Target, the damage-inducible protein DinB from Flavobacteriaceae (possibly a single domain of it): MMLTNTILEEFIEEMDTTIRIFEALTDEMFDFSPHKKSKTVEELANHMVLIPSWVVAILGSPILDWAQYTPPAPITNVKDLINTYKENIASAIKSFNYIVDKDLTIEWTMKNGDFTFFTVPKYVAIKKLIINHTIHHRAQMGVNLRLNDIDLPASYVSSADENLFS

Starting design, an 84-residue minibinder: GHKKLIKFFLDVLRKHGYKDFKIEIEKMESGEHLFEFTAFYKHTKRWKTTELPVSGVNLSIEEDLEESIYNVIIKFIMDNIVGN

The site combined aromatic and polar surfaces. From the binder's first helix, F9 lay against target N112 and F115, V12 against target A67, and H16 against target Y69 and P71. The second helix laid Y70, I74, M78, I81 and V82 across the target's F115, F117, W66 and M110, and the backbone of binder G83 hydrogen-bonded to target H133 and H137. Binder Y41, T44, R46 and K48 gathered around target E43, while binder H43 met target E42 and P74. All structures and binding effects described here were inferred by computation, and none was measured.

Y70L: no predicted change in binding. The tyrosine, on the binder's second helix, had rested on target F115. Leucine found no lasting partner, while binder L5 picked up contact with F115, which may have compensated. The starting design remained the incumbent, the best so far and the base for the next candidate.

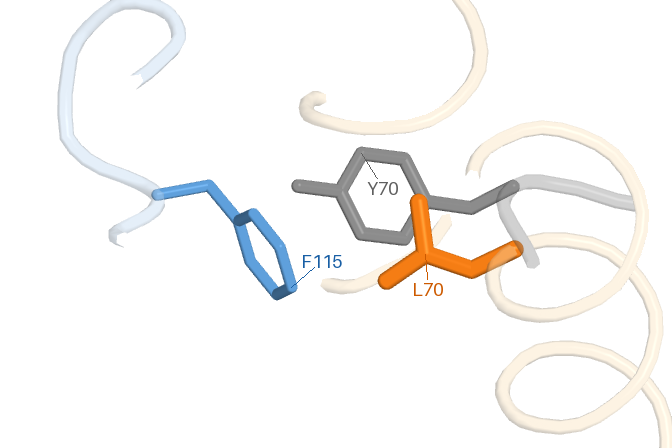
Y70L beside target F115, with the old side chain in gray, the new one in orange and the target in blue. In every panel, a dashed line is a polar contact in that particular model; the discussion ignores those that don't recur across predictions.

The next mutation was F9H, and the predicted hold on the target became far tighter. Phenylalanine had only packed against target N112 and F115, whereas histidine stayed against N112 and hydrogen-bonded to both it and target D114. A ring with polar nitrogens plausibly suited this amide and carboxylate better. Binder Y70 also left target F115 for a hydrogen bond to D114, and binder L5 and I77 reached target D114 and N112, respectively. This candidate became the incumbent.

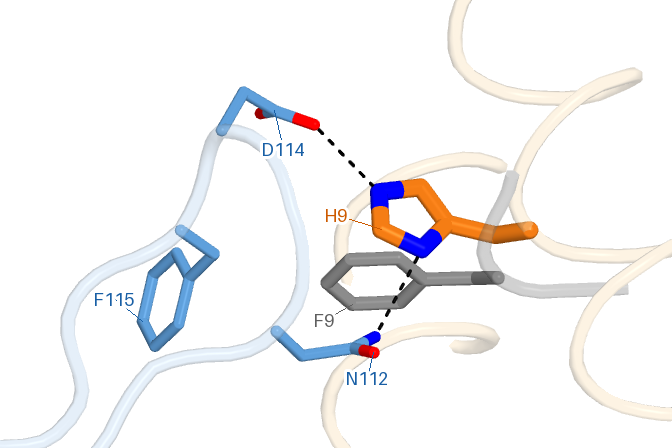
F9H with target N112, D114 and F115.

Between the incumbent and the H43I candidate, the better predicted binder was the incumbent, by far. Its loop histidine lay against target P74. With isoleucine, the binder could not be placed reliably, so there were no new contacts to examine. The branched, nonpolar side chain may have suited neither the loop's shape nor its acidic surroundings.

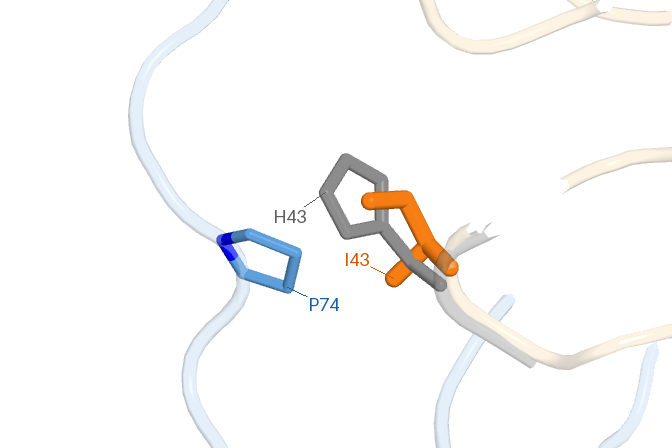
H43I with target P74.

H43M with R46D: a far worse binder in prediction, with no dependable bound arrangement. Binder R46, on the third strand, had formed a salt bridge with target E43, leaned on target T40 and hydrogen-bonded to the backbone of target K36 and S38. Aspartate would put a negative charge near E43. However, the histidine facing target P74 was also replaced, so the loss could not be assigned to either mutation.

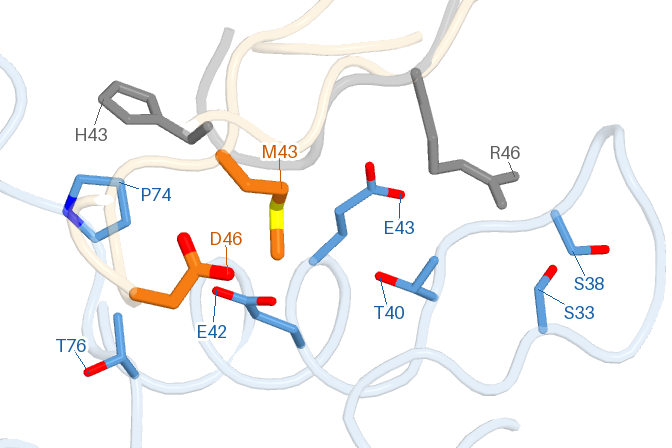
H43M and R46D laid onto the earlier design's pose, with target S33, S38, T40, E42, E43, P74 and T76.

K15A and I81Q came together, and the computed hold was far looser. In the incumbent, binder K15 hydrogen-bonded to the backbone of target Y69 and lay along target P71, while binder I81 sat against target W66. Alanine lacked the lysine's reach, and glutamine made a hydrophobic position polar. Either could have mattered, but the complex was too uncertain to tell.

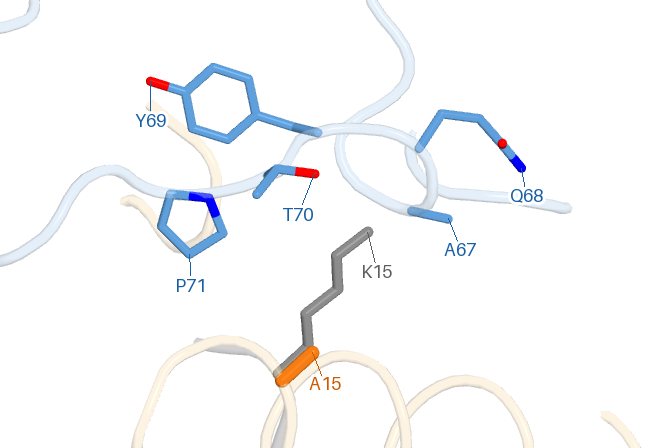
K15A laid onto the earlier design's pose, with target A67, Q68, Y69, T70 and P71.

Of the incumbent and the candidate carrying F8Q and Y70L, the candidate was predicted to bind far better. Binder F8, on the first helix, had touched target A67 and G113. Glutamine instead hydrogen-bonded to target D114 and, through its own backbone, to target N112. Binder L70 gave up the tyrosine's contacts with D114.

The neighbors rearranged too. Binder K4 gained a salt bridge with target D114, binder L5 and H9 exchanged their contacts with D114 for packing on target F115, and binder V12 left target A67. The first helix seemed to have found a better seat. Y70L had been neutral earlier, but that was before F9H, so F8Q could not take sole credit. Both mutations were carried forward.

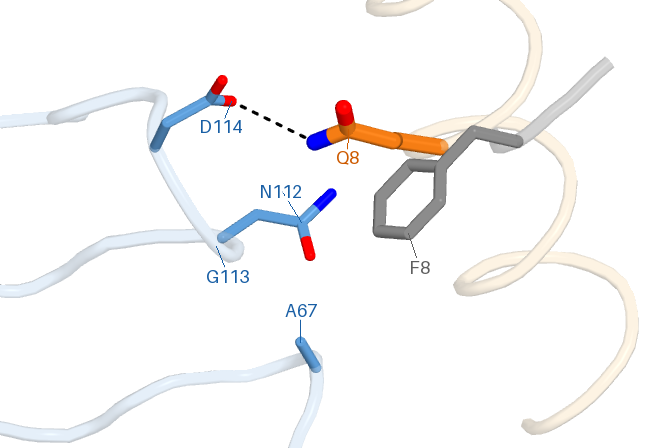
F8Q with target A67, N112, G113 and D114.

T44H with I81E: a much poorer predicted binder. In the binder's loop, histidine touched target E43 and P74 but lacked the threonine's hydrogen bond to E43. Binder E81 still met target W66, now setting a charge against the indole. Among other shifts, the salt bridge from binder K4 to target D114 disappeared, as did the bond from binder K15 to the W66 backbone. Either mutation could have caused the decline.

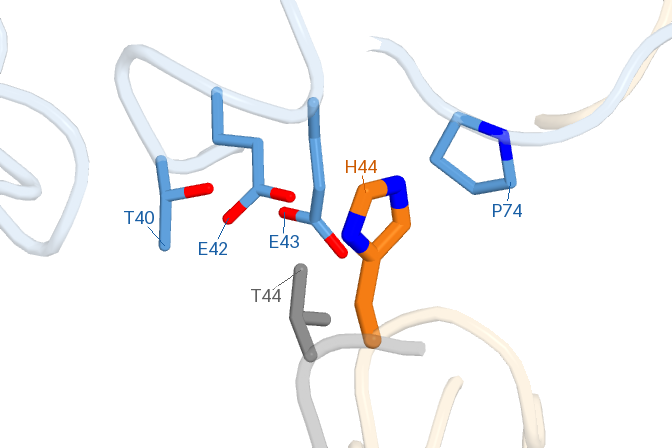
T44H with target T40, E42, E43 and P74.

With I81W alone, the modelled grip was far looser. Tryptophan kept contact with target W66, and the backbones of binder W81 and V82 gained hydrogen bonds to target H47 and H133, respectively. Yet binder K15 lost its bond to the W66 backbone, and binder H16 lost its packing on W66. The larger ring probably crowded the place where both binder helices met that residue.

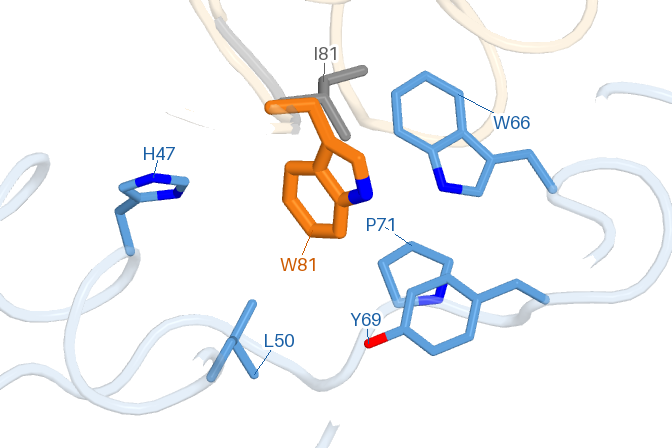
I81W with target H47, L50, W66, Y69 and P71.

Compared with the K15E candidate, the incumbent was the better predicted binder. Its lysine reached from the first helix to hydrogen-bond with the backbone of target W66, A67 and Y69. Glutamate, unable to donate to backbone carbonyls, kept only the packing against target P71. That likely explained the loss, although the salt bridge between binder K4 and target D114 also went.

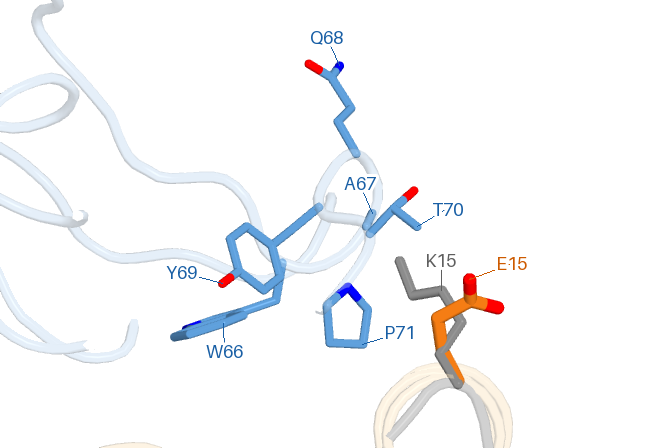
K15E with target W66, A67, Q68, Y69, T70 and P71.

H2Y: essentially no change in computed binding. At the start of the binder's first helix, neither histidine nor tyrosine engaged the target consistently. The incumbent stayed.

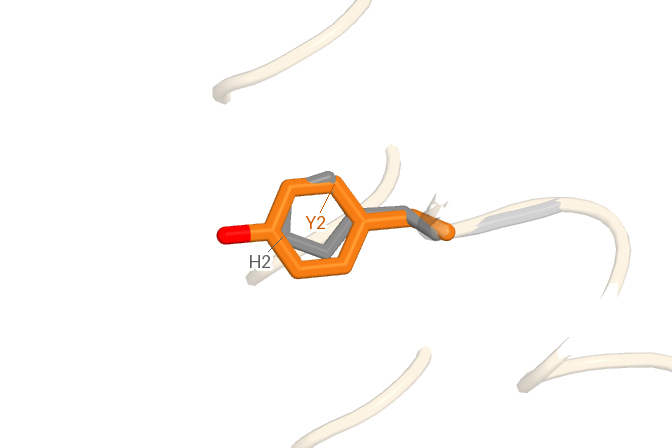
H2Y, with no target residue close enough to draw.

The mutation D20N left the expected hold neither tighter nor looser. This binder loop position had no stable contact with the target before or after, so its charge appeared unimportant to the interface. The mutation was not kept.

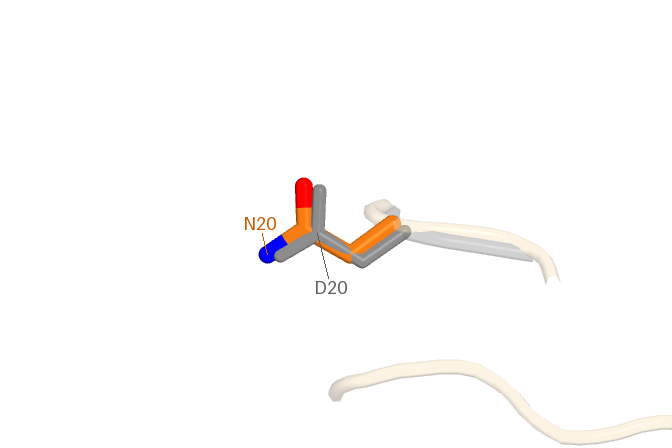
D20N, with no target residue within drawing range.

Between the incumbent and the I74A candidate, the better predicted binder was the candidate. Isoleucine on the second helix had touched target F115 and F117, and alanine reached only F115. Around it, however, binder L70 now met target F115, binder I77 met target F117 and binder L5 met target D114, although binder Q8 lost its hydrogen bond to D114. The smaller side chain may have let the helix settle closer to the aromatic rings. This candidate became the incumbent.

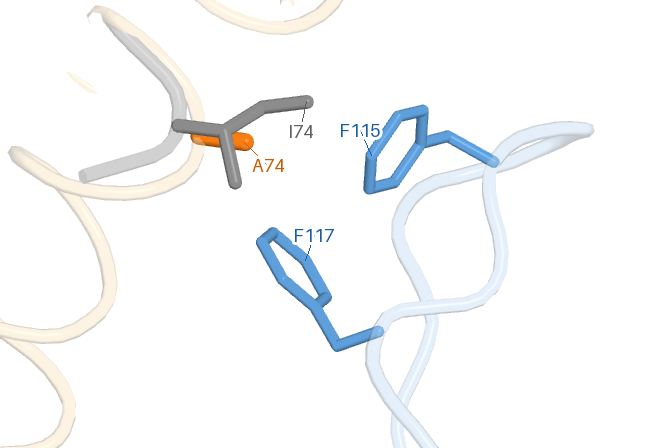
I74A with target F115 and F117.

Q8E: predicted binding stayed about level. Both residues hydrogen-bonded to target N112 through the binder's backbone, which may be why the added charge made little difference. The incumbent kept its glutamine.

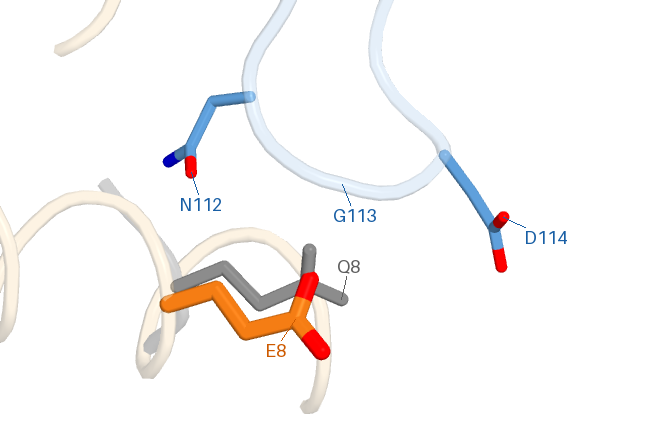
Q8E with target N112, G113 and D114.

With Q8V, the computed hold neither tightened nor loosened. Valine replaced the backbone hydrogen bond to target N112 with packing on that residue. Binder V12 also reached N112, while binder K15 stopped packing on target Y69. These exchanges apparently balanced, suggesting that position 8 did not require a polar side chain. The incumbent stood.

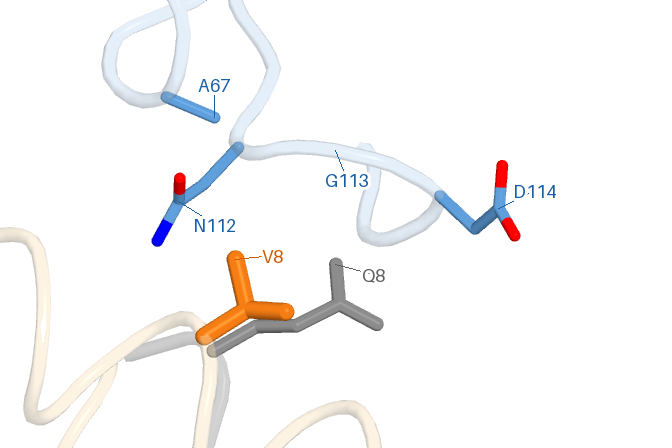
Q8V with target A67, N112, G113 and D114.

Of the incumbent and the G83L candidate, neither was predicted to bind better. Just beyond the binder's second helix, leucine made the same backbone hydrogen bonds to target H133 and H137 as glycine. There seemed to be room for a side chain but no reward for this one, and G83 was retained.

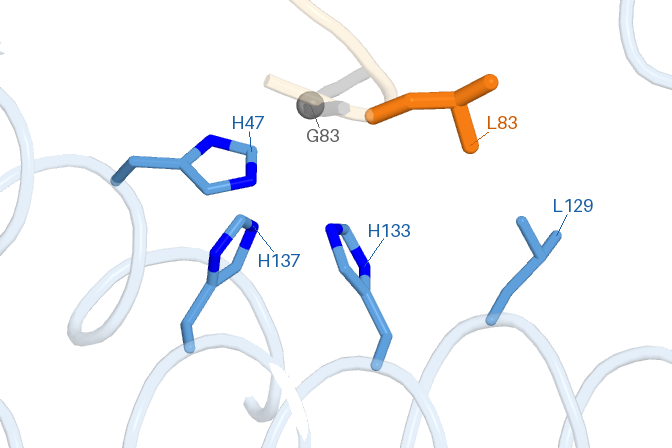
G83L with target H47, L129, H133 and H137.

H16Y: a worse predicted binder. On the first helix, tyrosine preserved the histidine's packing against target Y69 and P71 and added target W66, but binder K15 no longer packed on Y69. Since that same contact had been lost harmlessly with Q8V, the contacts did not fully explain the result. Crowding near W66 was one possibility.

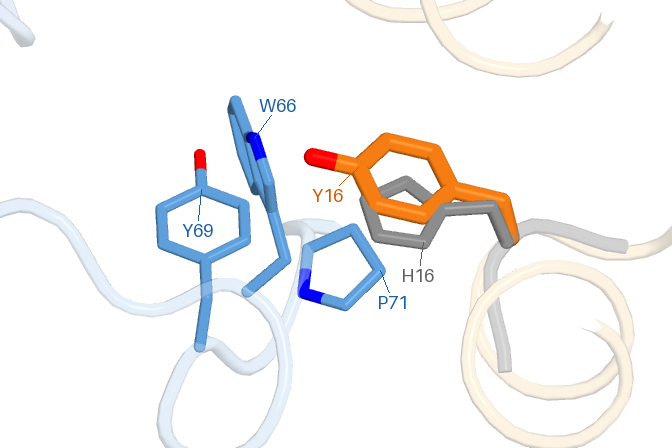
H16Y with target W66, Y69 and P71.

H9Y and A74M were made together, and the modelled hold was far looser. Tyrosine still touched target N112 but lost the histidine's hydrogen bond to it and its packing on target F115. Methionine reached target F115 and F117, as isoleucine once had. Binder L5 left F115, binder Q8 lost its backbone bond to N112, and binder V12 shifted from target W66 to A67. Added bulk at either position could have unseated the first helix.

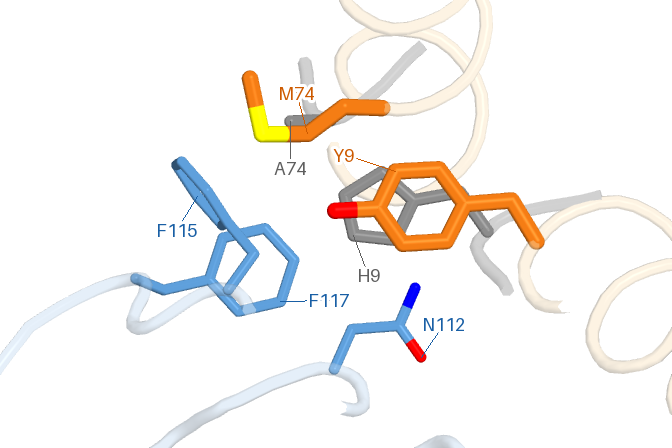
H9Y and A74M with target N112, F115 and F117.

Between the incumbent and the N80Y candidate, predicted binding favored neither. The asparagine on the second helix had only grazed target K39, and tyrosine made no persistent contact. Binder R46 lost its salt bridge with target E43 and its bonds to the backbone of target K36 and S38 at no evident cost, which suggested that those interactions were dispensable here. The incumbent was kept.

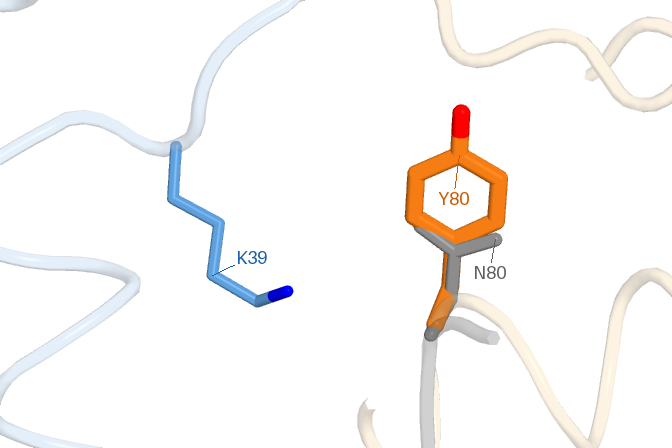
N80Y with target K39.

The best design overall carried F8Q, F9H, Y70L and I74A, and was predicted to bind far better than the starting design: GHKKLIKQHLDVLRKHGYKDFKIEIEKMESGEHLFEFTAFYKHTKRWKTTELPVSGVNLSIEEDLEESILNVIAKFIMDNIVGN

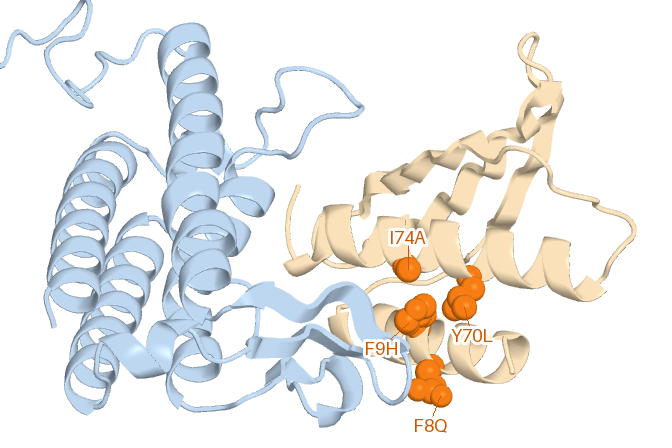
The final complex, with the target in pale blue, the binder in pale orange and the side chains that differ from the start as orange spheres.

Against target N112, D114 and F115, the predictions favored histidine at binder position 9, a compact ring able both to pack and to hydrogen-bond, with binder K4 and L5 alongside. Glutamine, glutamate and valine served about equally at position 8. Along the target stretch from W66 to P71, they favored lysine at binder position 15 as a donor to the backbone, and histidine over tyrosine at 16.

On target F115, F117 and F118, the preferred binder surface was hydrophobic, with a small alanine at 74 among L70, I77 and M78. Binder V12, I81 and V82 covered target W66, and every candidate that replaced I81 fared far worse, though only tryptophan was tested alone. Around target E43 and P74, the favored design kept binder Y41, H43, T44, R46 and K48, with the clearest evidence for H43. Binder positions 2, 20, 80 and 83 tolerated the mutations tried.

The predictions argued against an acid at binder position 15, isoleucine at 43 and larger rings at 16 or 81. Less certainly, because the mutations came as a pair, they also argued against added bulk at 9 and 74.